A phenylalanine sits at one end of the binding site on this universal stress protein from Pseudomonadota. From its ring, a largely hydrophobic surface runs past a tyrosine to a pair of glutamates. A 68-residue minibinder covers this stretch with its first and third helices.

Target sequence: MNILLAVDGSEYSARVVDALLTFSARLREMPKVHVLYVHLPIPIGFATRHVAREIVDAYYHEEGLAVVQPVAERLRAAGLDVEQHVRVGSPGETIANAVNDLECDAVWMGTHGRGAVTQALLGSVAARVVALAHRPVTLVR

Starting binder: SKELREKYRLLIDRVVAVMIEFEEAGGKKIEKNAAQIDEFIEEAKGIRPDEAKKLKLLKELMIEYAAD

Folding the sequences together gives this model.
């Protein structure tokens, strides 16, 4: 079983990681976990040239690695098979596309993300993933 | 090392912040922004020398853009 675990470094993401660890501890066979961070594109229009693009790409990679690497290390320490992914784009659409690209059976994510206004039942990203994914979505509060 | 990677990450965060300010100002802050990049070039030499070269090219690109 392949699980897509979408994280963003927030307290909501930390709860998803905790829940996945608790759930997986009860399984006879450990799932493979794809840890995904989606970075929003930054608005730098002059950066069309090769060197400026390289710097922006390094920024996305280092920012994403800072989020996914601690999660992956924690999951691997618990015995899970883990791959790390950093992608750039609209979070809901990018998560839904990654489910297909990585051939995941399910998605695990928080109900809200970084900077959320907590009065809503679901954050906009979670609502978008539910609408677009053709796989089970586990939402953790 | 993890310490050097963290220094690099913090450096590129600051570089990208300058790039965003430069874009938003339409290149009108080129003297300020180029001076900021010069400071980052010196910092990068102690972290990743190849990145210092990239920052020099970035500065040249920004100067060219502001001249248009």
């Amino acid at each position: 079983m392949n699980i897509l675990l979408a994280v963003d470094g927030s307290e909501y993401s930390a709860r998803v990681v905790d829940a996945l660890l608790t759930f997986s501890a009860r399984l006879r066979e450990m799932p493979k976990v794809h840890v995904l961070y989606v970075h929003l594109p930054i608005p730098i229009g002059f950066a069309t040239r090769h060197v400026a693009r390289e710097i922006v790409d390094a920024y996305y990679h280092e920012e994403g690695l800072a989020v996914v690497q601690p999660v992956a290390e924690r999951l691997r320490a618990a015995g899970l098979d883990v791959e790390q992914h950093v992608r750039v784009g609209s979070p809901g659409e990018t998560i839904a596309n990654a489910v297909n690209d990585l051939e995941c059976d399910a998605v695990w994510m928080g109900t809200h993300g970084r900077g959320a206004v907590t009065q809503a039942l679901l954050g906009s990203v979670a609502a978008r993933v539910v609408a677009l994914a053709h796989r089970p979505v586990t939402l953790v509060r | 090392s993890k310490e050097l990677r963290e220094k690099y990450r913090l450096l590129i965060d600051r570089v990208v912040a300058v790039m965003i300010e430069f874009e938003e100002a339409g290149g009108k802050k080129i003297e300020k922004n180029a001076a900021q990049i010069d400071e980052f070039i010196e910092e990068a030499k102690g972290i990743r020398p190849d990145e210092a070269k990239k920052l020099k090219l970035l500065k040249e690109l920004m100067i060219e853009y502001a001249a248009d």

Every structure and binding effect here comes from computation, not measurement. Mutations always refer to the binder.

## Trial 1: R5K and I12L

On helix 1, Arg5 rests against the target's Leu65, and Ile12 against its Tyr59. What do two conservative mutations, R5K and I12L, do?

Result: The pair ranks better and becomes the incumbent, the design on which the next trial builds. Lys5 forms a salt bridge with target Glu62, while Leu12 touches Ala58, Tyr59 and Glu62. Leucine may fit this surface better, but this trial cannot divide the credit.

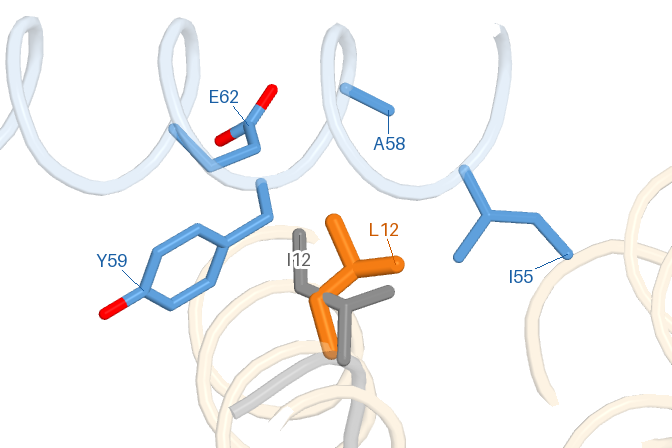
I12L beside target Ala58, Tyr59 and Glu62, with the old side chain gray, the new one orange and target residues blue. Each close-up shows one of several predicted models, with close polar atoms joined by dashes; the text counts only contacts that most of the models share.

## Trial 2: L58M and Y65E

On helix 3, Leu58 contacts target Phe46, Ala52 and Ile55, and Tyr65 also meets Phe46. How do L58M and Y65E fare?

Result: Predicted binding is about the same, and the incumbent stays. Met58 loses Phe46, while Glu65 keeps it and pairs with target Arg49. Loss and gain may cancel.

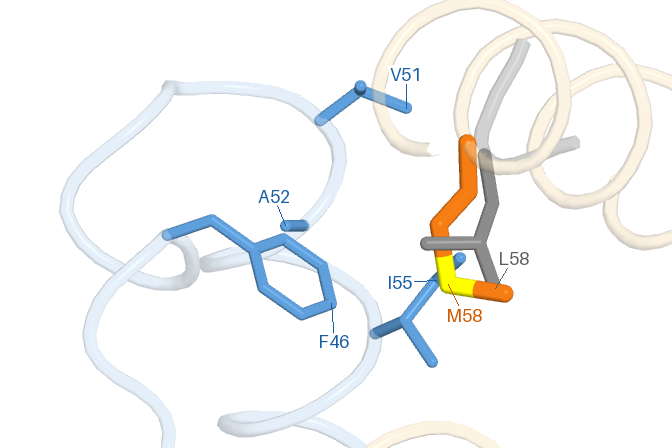
L58M among target Phe46, Ala52 and Ile55.

## Trial 3: E23Q and L61A

Glu23 lies against target Ile44 and Phe46 and hydrogen-bonds to the Gly45 backbone. Leu61 touches target Phe46 and Arg49. What follows from E23Q with L61A?

Result: The variant ranks far worse, with no reliable bound arrangement. A weaker backbone hydrogen bond, lost hydrophobic bulk or both could be responsible.

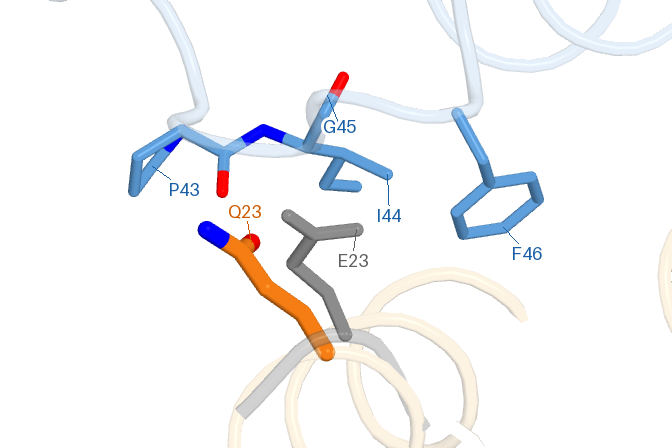
E23Q overlaid on the incumbent's pose, near target Ile44, Gly45 and Phe46.

## Trial 4: V16W

Val16, midway along helix 1, meets target Tyr59. What happens when V16W puts a large aromatic ring there?

Result: Predicted binding is far weaker, and the binder cannot be placed with confidence. Tryptophan probably needs more room than this spot offers.

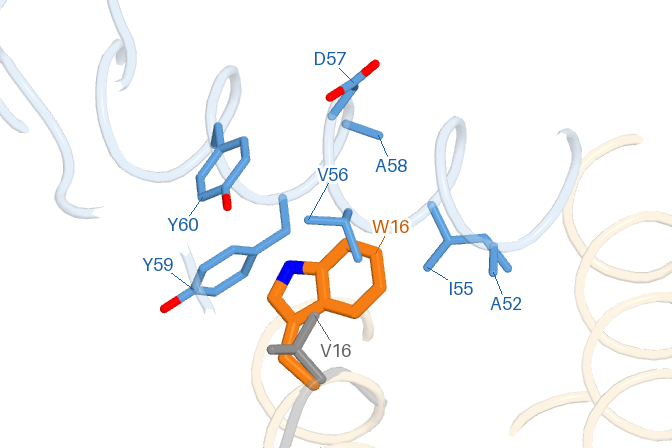
V16W overlaid on the incumbent's pose, near target Ile55, Val56 and Tyr59.

## Trial 5: L12Y and V16Q

Leu12 and Val16 both contact target Tyr59. How does that patch respond to L12Y and V16Q?

Result: Together they are predicted to impair binding severely, leaving no dependable pose. Added bulk at 12 or polarity at 16 may disrupt the hydrophobic fit.

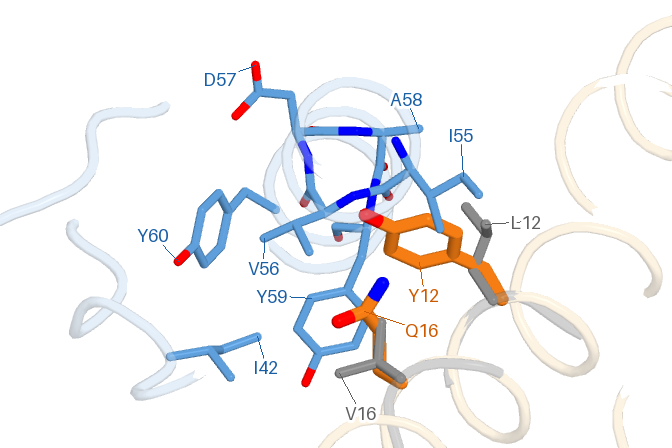
L12Y and V16Q overlaid on the incumbent's pose, near target Ile42, Ala58 and Tyr59.

## Trial 6: D13Y and K54V

Asp13 sits near target Glu63, another negative charge. Lys54 touches target Val51 and Ile55 and forms a salt bridge with Glu54. What if D13Y and K54V remove both binder charges?

Result: This design ranks far worse and yields no trustworthy complex. The lost salt bridge is one suspect, but either mutation could be the cause.

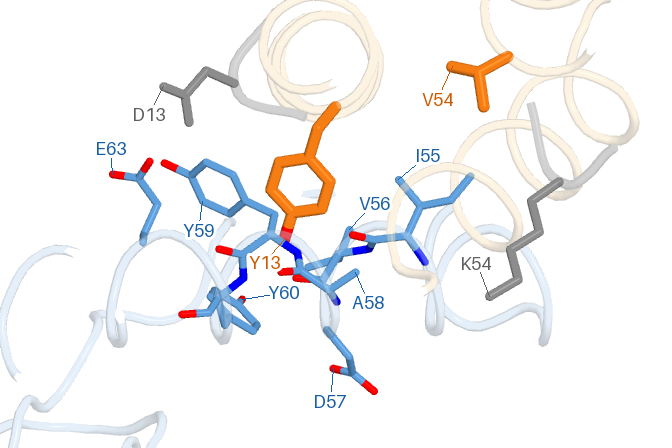
D13Y and K54V overlaid on the incumbent's pose, with target Ile55, Tyr59 and Glu63.

## Trial 7: D13R

Suppose only Asp13 changes. What comes of D13R, which offers target Glu63 an opposite charge?

Result: Predicted binding is much weaker, and the pose is uncertain. The binder's own Arg9 lies one helical turn away, so the mutation may turn an attraction within the helix into a repulsion.

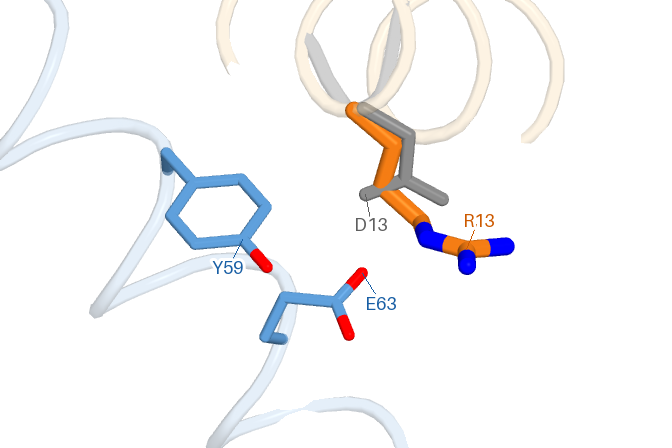
D13R overlaid on the incumbent's pose, near target Tyr59 and Glu63.

## Trial 8: D13A

D13A removes the acid near target Glu63 without adding bulk or positive charge. Does that change the answer?

Result: It too ranks far worse, without a credible pose. Target contacts do not explain this, though a lost pairing of Asp13 with binder Arg9 might.

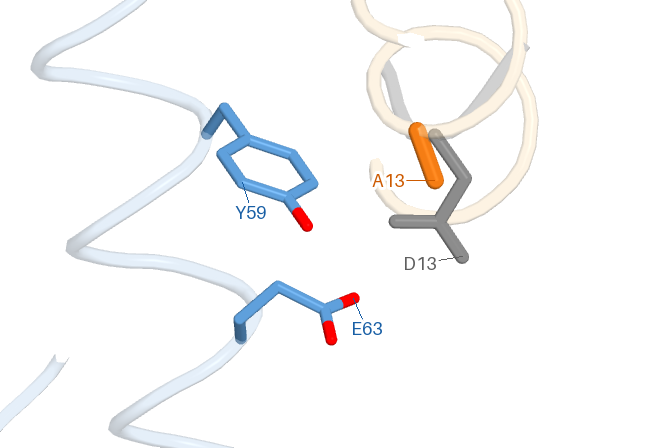
D13A overlaid on the incumbent's pose, near target Tyr59 and Glu63.

## Trial 9: K5R

Lys5 pairs with target Glu62. Does it matter if K5R restores the starting arginine?

Result: Predicted binding is stronger, and K5R is kept. Arg5 makes the same salt bridge, perhaps with better geometry. The incumbent now differs from the start only by I12L, which isolates Leu12 as favorable.

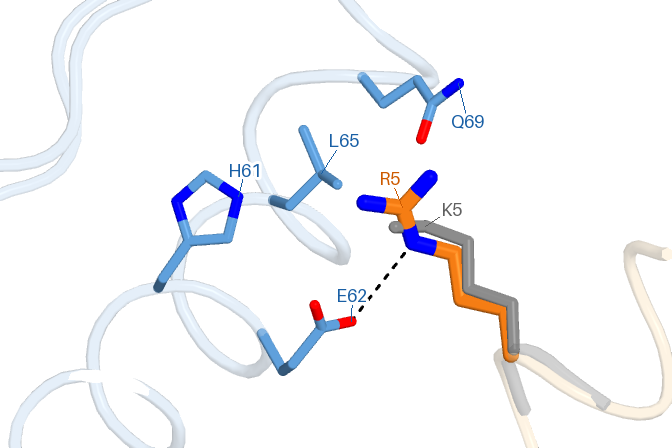
K5R near target His61, Glu62 and Leu65.

## Trial 10: E51L

Binder Glu51, on helix 3, has no persistent contact with the target. What does E51L do?

Result: It ranks better and joins the incumbent. Leu51 has no persistent target contact either, and binder Met19 loses touch with target Ile44, so the contacts do not explain the gain.

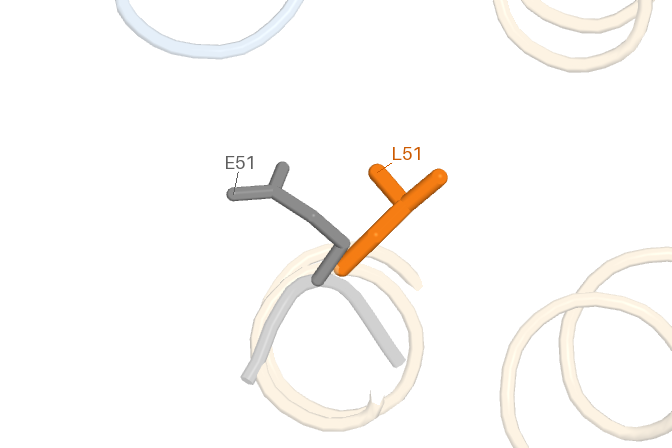
E51L, with no target residue near enough to draw.

## Trial 11: R9L and D13R

Arg9 touches target Glu62 and Ala66 and pairs with Glu63. Asp13 lies against target Tyr59, still near Glu63. How do R9L and D13R behave together?

Result: They are predicted to improve binding, and both are carried forward. Leu9 rests on target Glu62 and Glu63, while Arg13 contacts Tyr59 and takes over the Glu63 salt bridge. Removing Arg9 plausibly makes Arg13 acceptable, although positions 5 and 51 have also changed since trial 7.

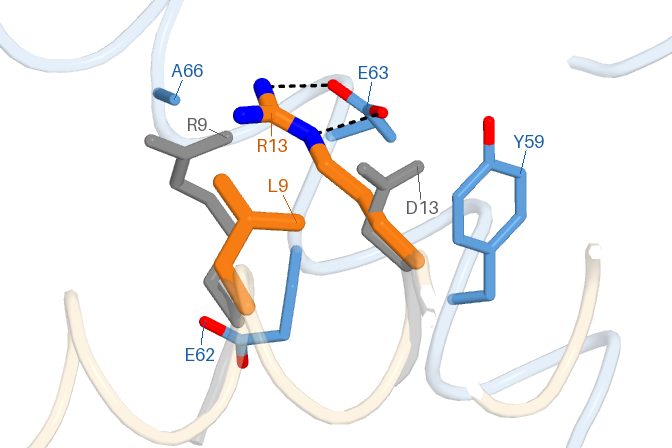
R9L and D13R facing target Tyr59, Glu62, Glu63 and Ala66.

## Trial 12: L61E

Leu61 leans on target Phe46 and Arg49. What is the effect of introducing an acid with L61E?

Result: The ranking is essentially unchanged, so Leu61 stays. Glu61 instead touches target Val51 and hydrogen-bonds to the backbone of Val51 and Ala52, possibly repaying the lost packing.

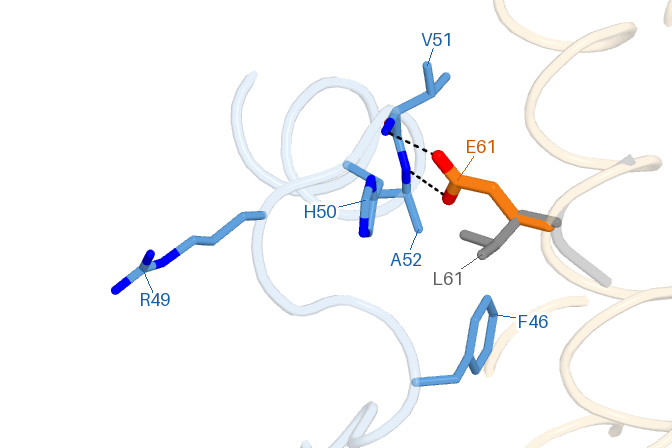
L61E near target Phe46, Arg49, Val51 and Ala52.

## Trial 13: L12D and K54H

Leu12 covers target Ala58, Tyr59 and Glu62, while Lys54 bridges to target Glu54. Where do L12D and K54H lead?

Result: Predicted binding is far weaker, and the binder shifts. Asp12 meets target Ile55 and Ala58, His54 trades the salt bridge for a hydrogen bond to the target's Ala52 backbone, and Arg5 and Tyr8 lose target Glu62. A charge in the hydrophobic patch may be costly, but K54H could contribute.

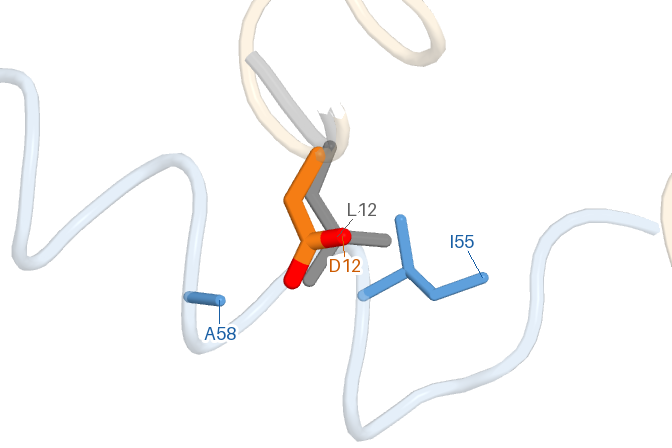
L12D near target Ile55 and Ala58, with the old binder overlaid on the new pose.

## Trial 14: M19L

Met19 reaches target Phe46, Ala52 and Val56. How does the shorter, branched side chain of M19L compare?

Result: It ranks about level, and the incumbent stands. Leu19 retains only Phe46, suggesting that the other contacts are dispensable here.

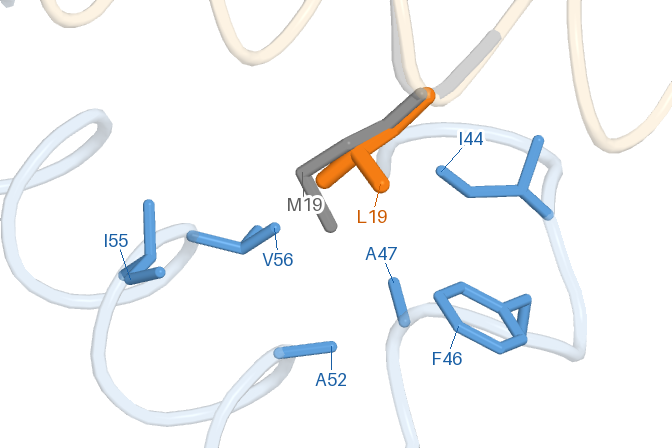
M19L among target Phe46, Ala52 and Val56.

## Trial 15: L9I

Leu9 lies along target Glu62 and Glu63. Does moving its branch point with L9I matter?

Result: The variant ranks worse. Ile9 keeps Glu62 but loses Glu63, perhaps because branching beside the backbone suits this helical position less well.

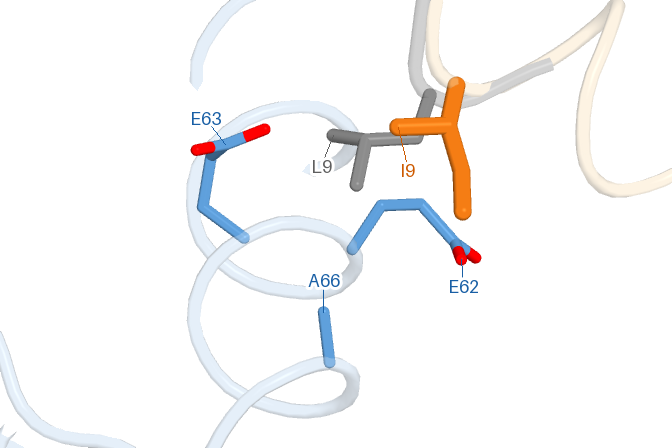
L9I beside target Glu62, Glu63 and Ala66.

## Trial 16: M19A and E23F

Met19 and Glu23 both touch target Phe46, and Glu23 hydrogen-bonds to the backbone of Gly45 and Phe46. What do M19A and E23F make of this corner?

Result: The pair is predicted to impair binding greatly. Ala19 only grazes target Ile44, and Phe23 contacts Ile44, Gly45 and Phe46 without the hydrogen bonds. Those missing bonds and the lost methionine bulk are both plausible causes.

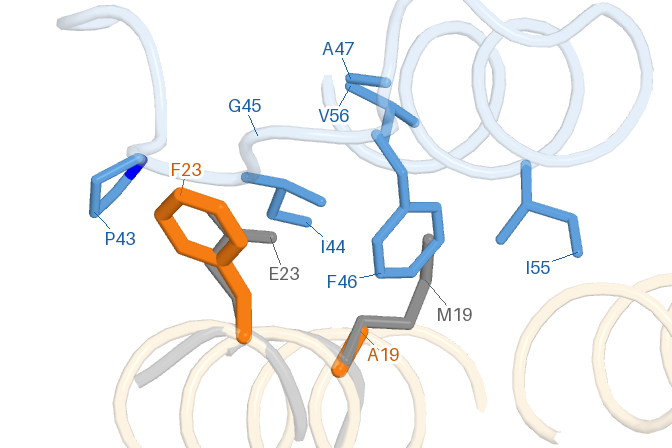
M19A and E23F near target Ile44, Gly45 and Phe46.

## The final design

The best design overall comes from trial 11. It carries R9L, I12L, D13R and E51L, ranks far better than the start, and has a confidently predicted interface.

Final binder: SKELREKYLLLLRRVVAVMIEFEEAGGKKIEKNAAQIDEFIEEAKGIRPDLAKKLKLLKELMIEYAAD

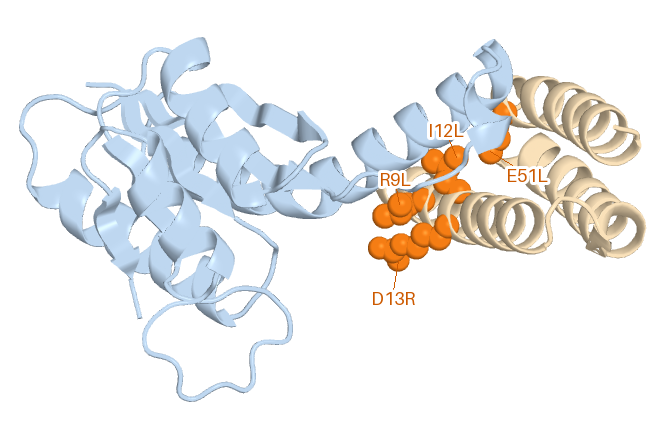
The final complex, with the target pale blue, the binder pale orange and side chains that differ from the start as orange spheres.

So what does this target want from a binder? Around its Phe46, the predictions favor a hydrophobic cradle, here binder Met19, Phe22, Leu58, Leu61, Met62 and Tyr65, with Glu23 accepting backbone hydrogen bonds. There is some latitude, including leucine at 19 or glutamate at 61. At target Tyr59, they favor leucine at 12 and a compact valine at 16.

For the target's Glu62, Glu63 and Glu54, the favored partners are Arg5, Arg13 and Lys54, respectively. Arg13 is favored only in the company of R9L, and leucine outranks isoleucine at 9. Leucine is also preferred at binder position 51, outside the contact surface.

The predictions argue against tryptophan at 16 and against replacing Asp13 while Arg9 remains. Less certainly, because the mutations come in pairs, they discourage polar side chains at 12 and 16, alanine at 19 or 61, and giving up Glu23 or Lys54.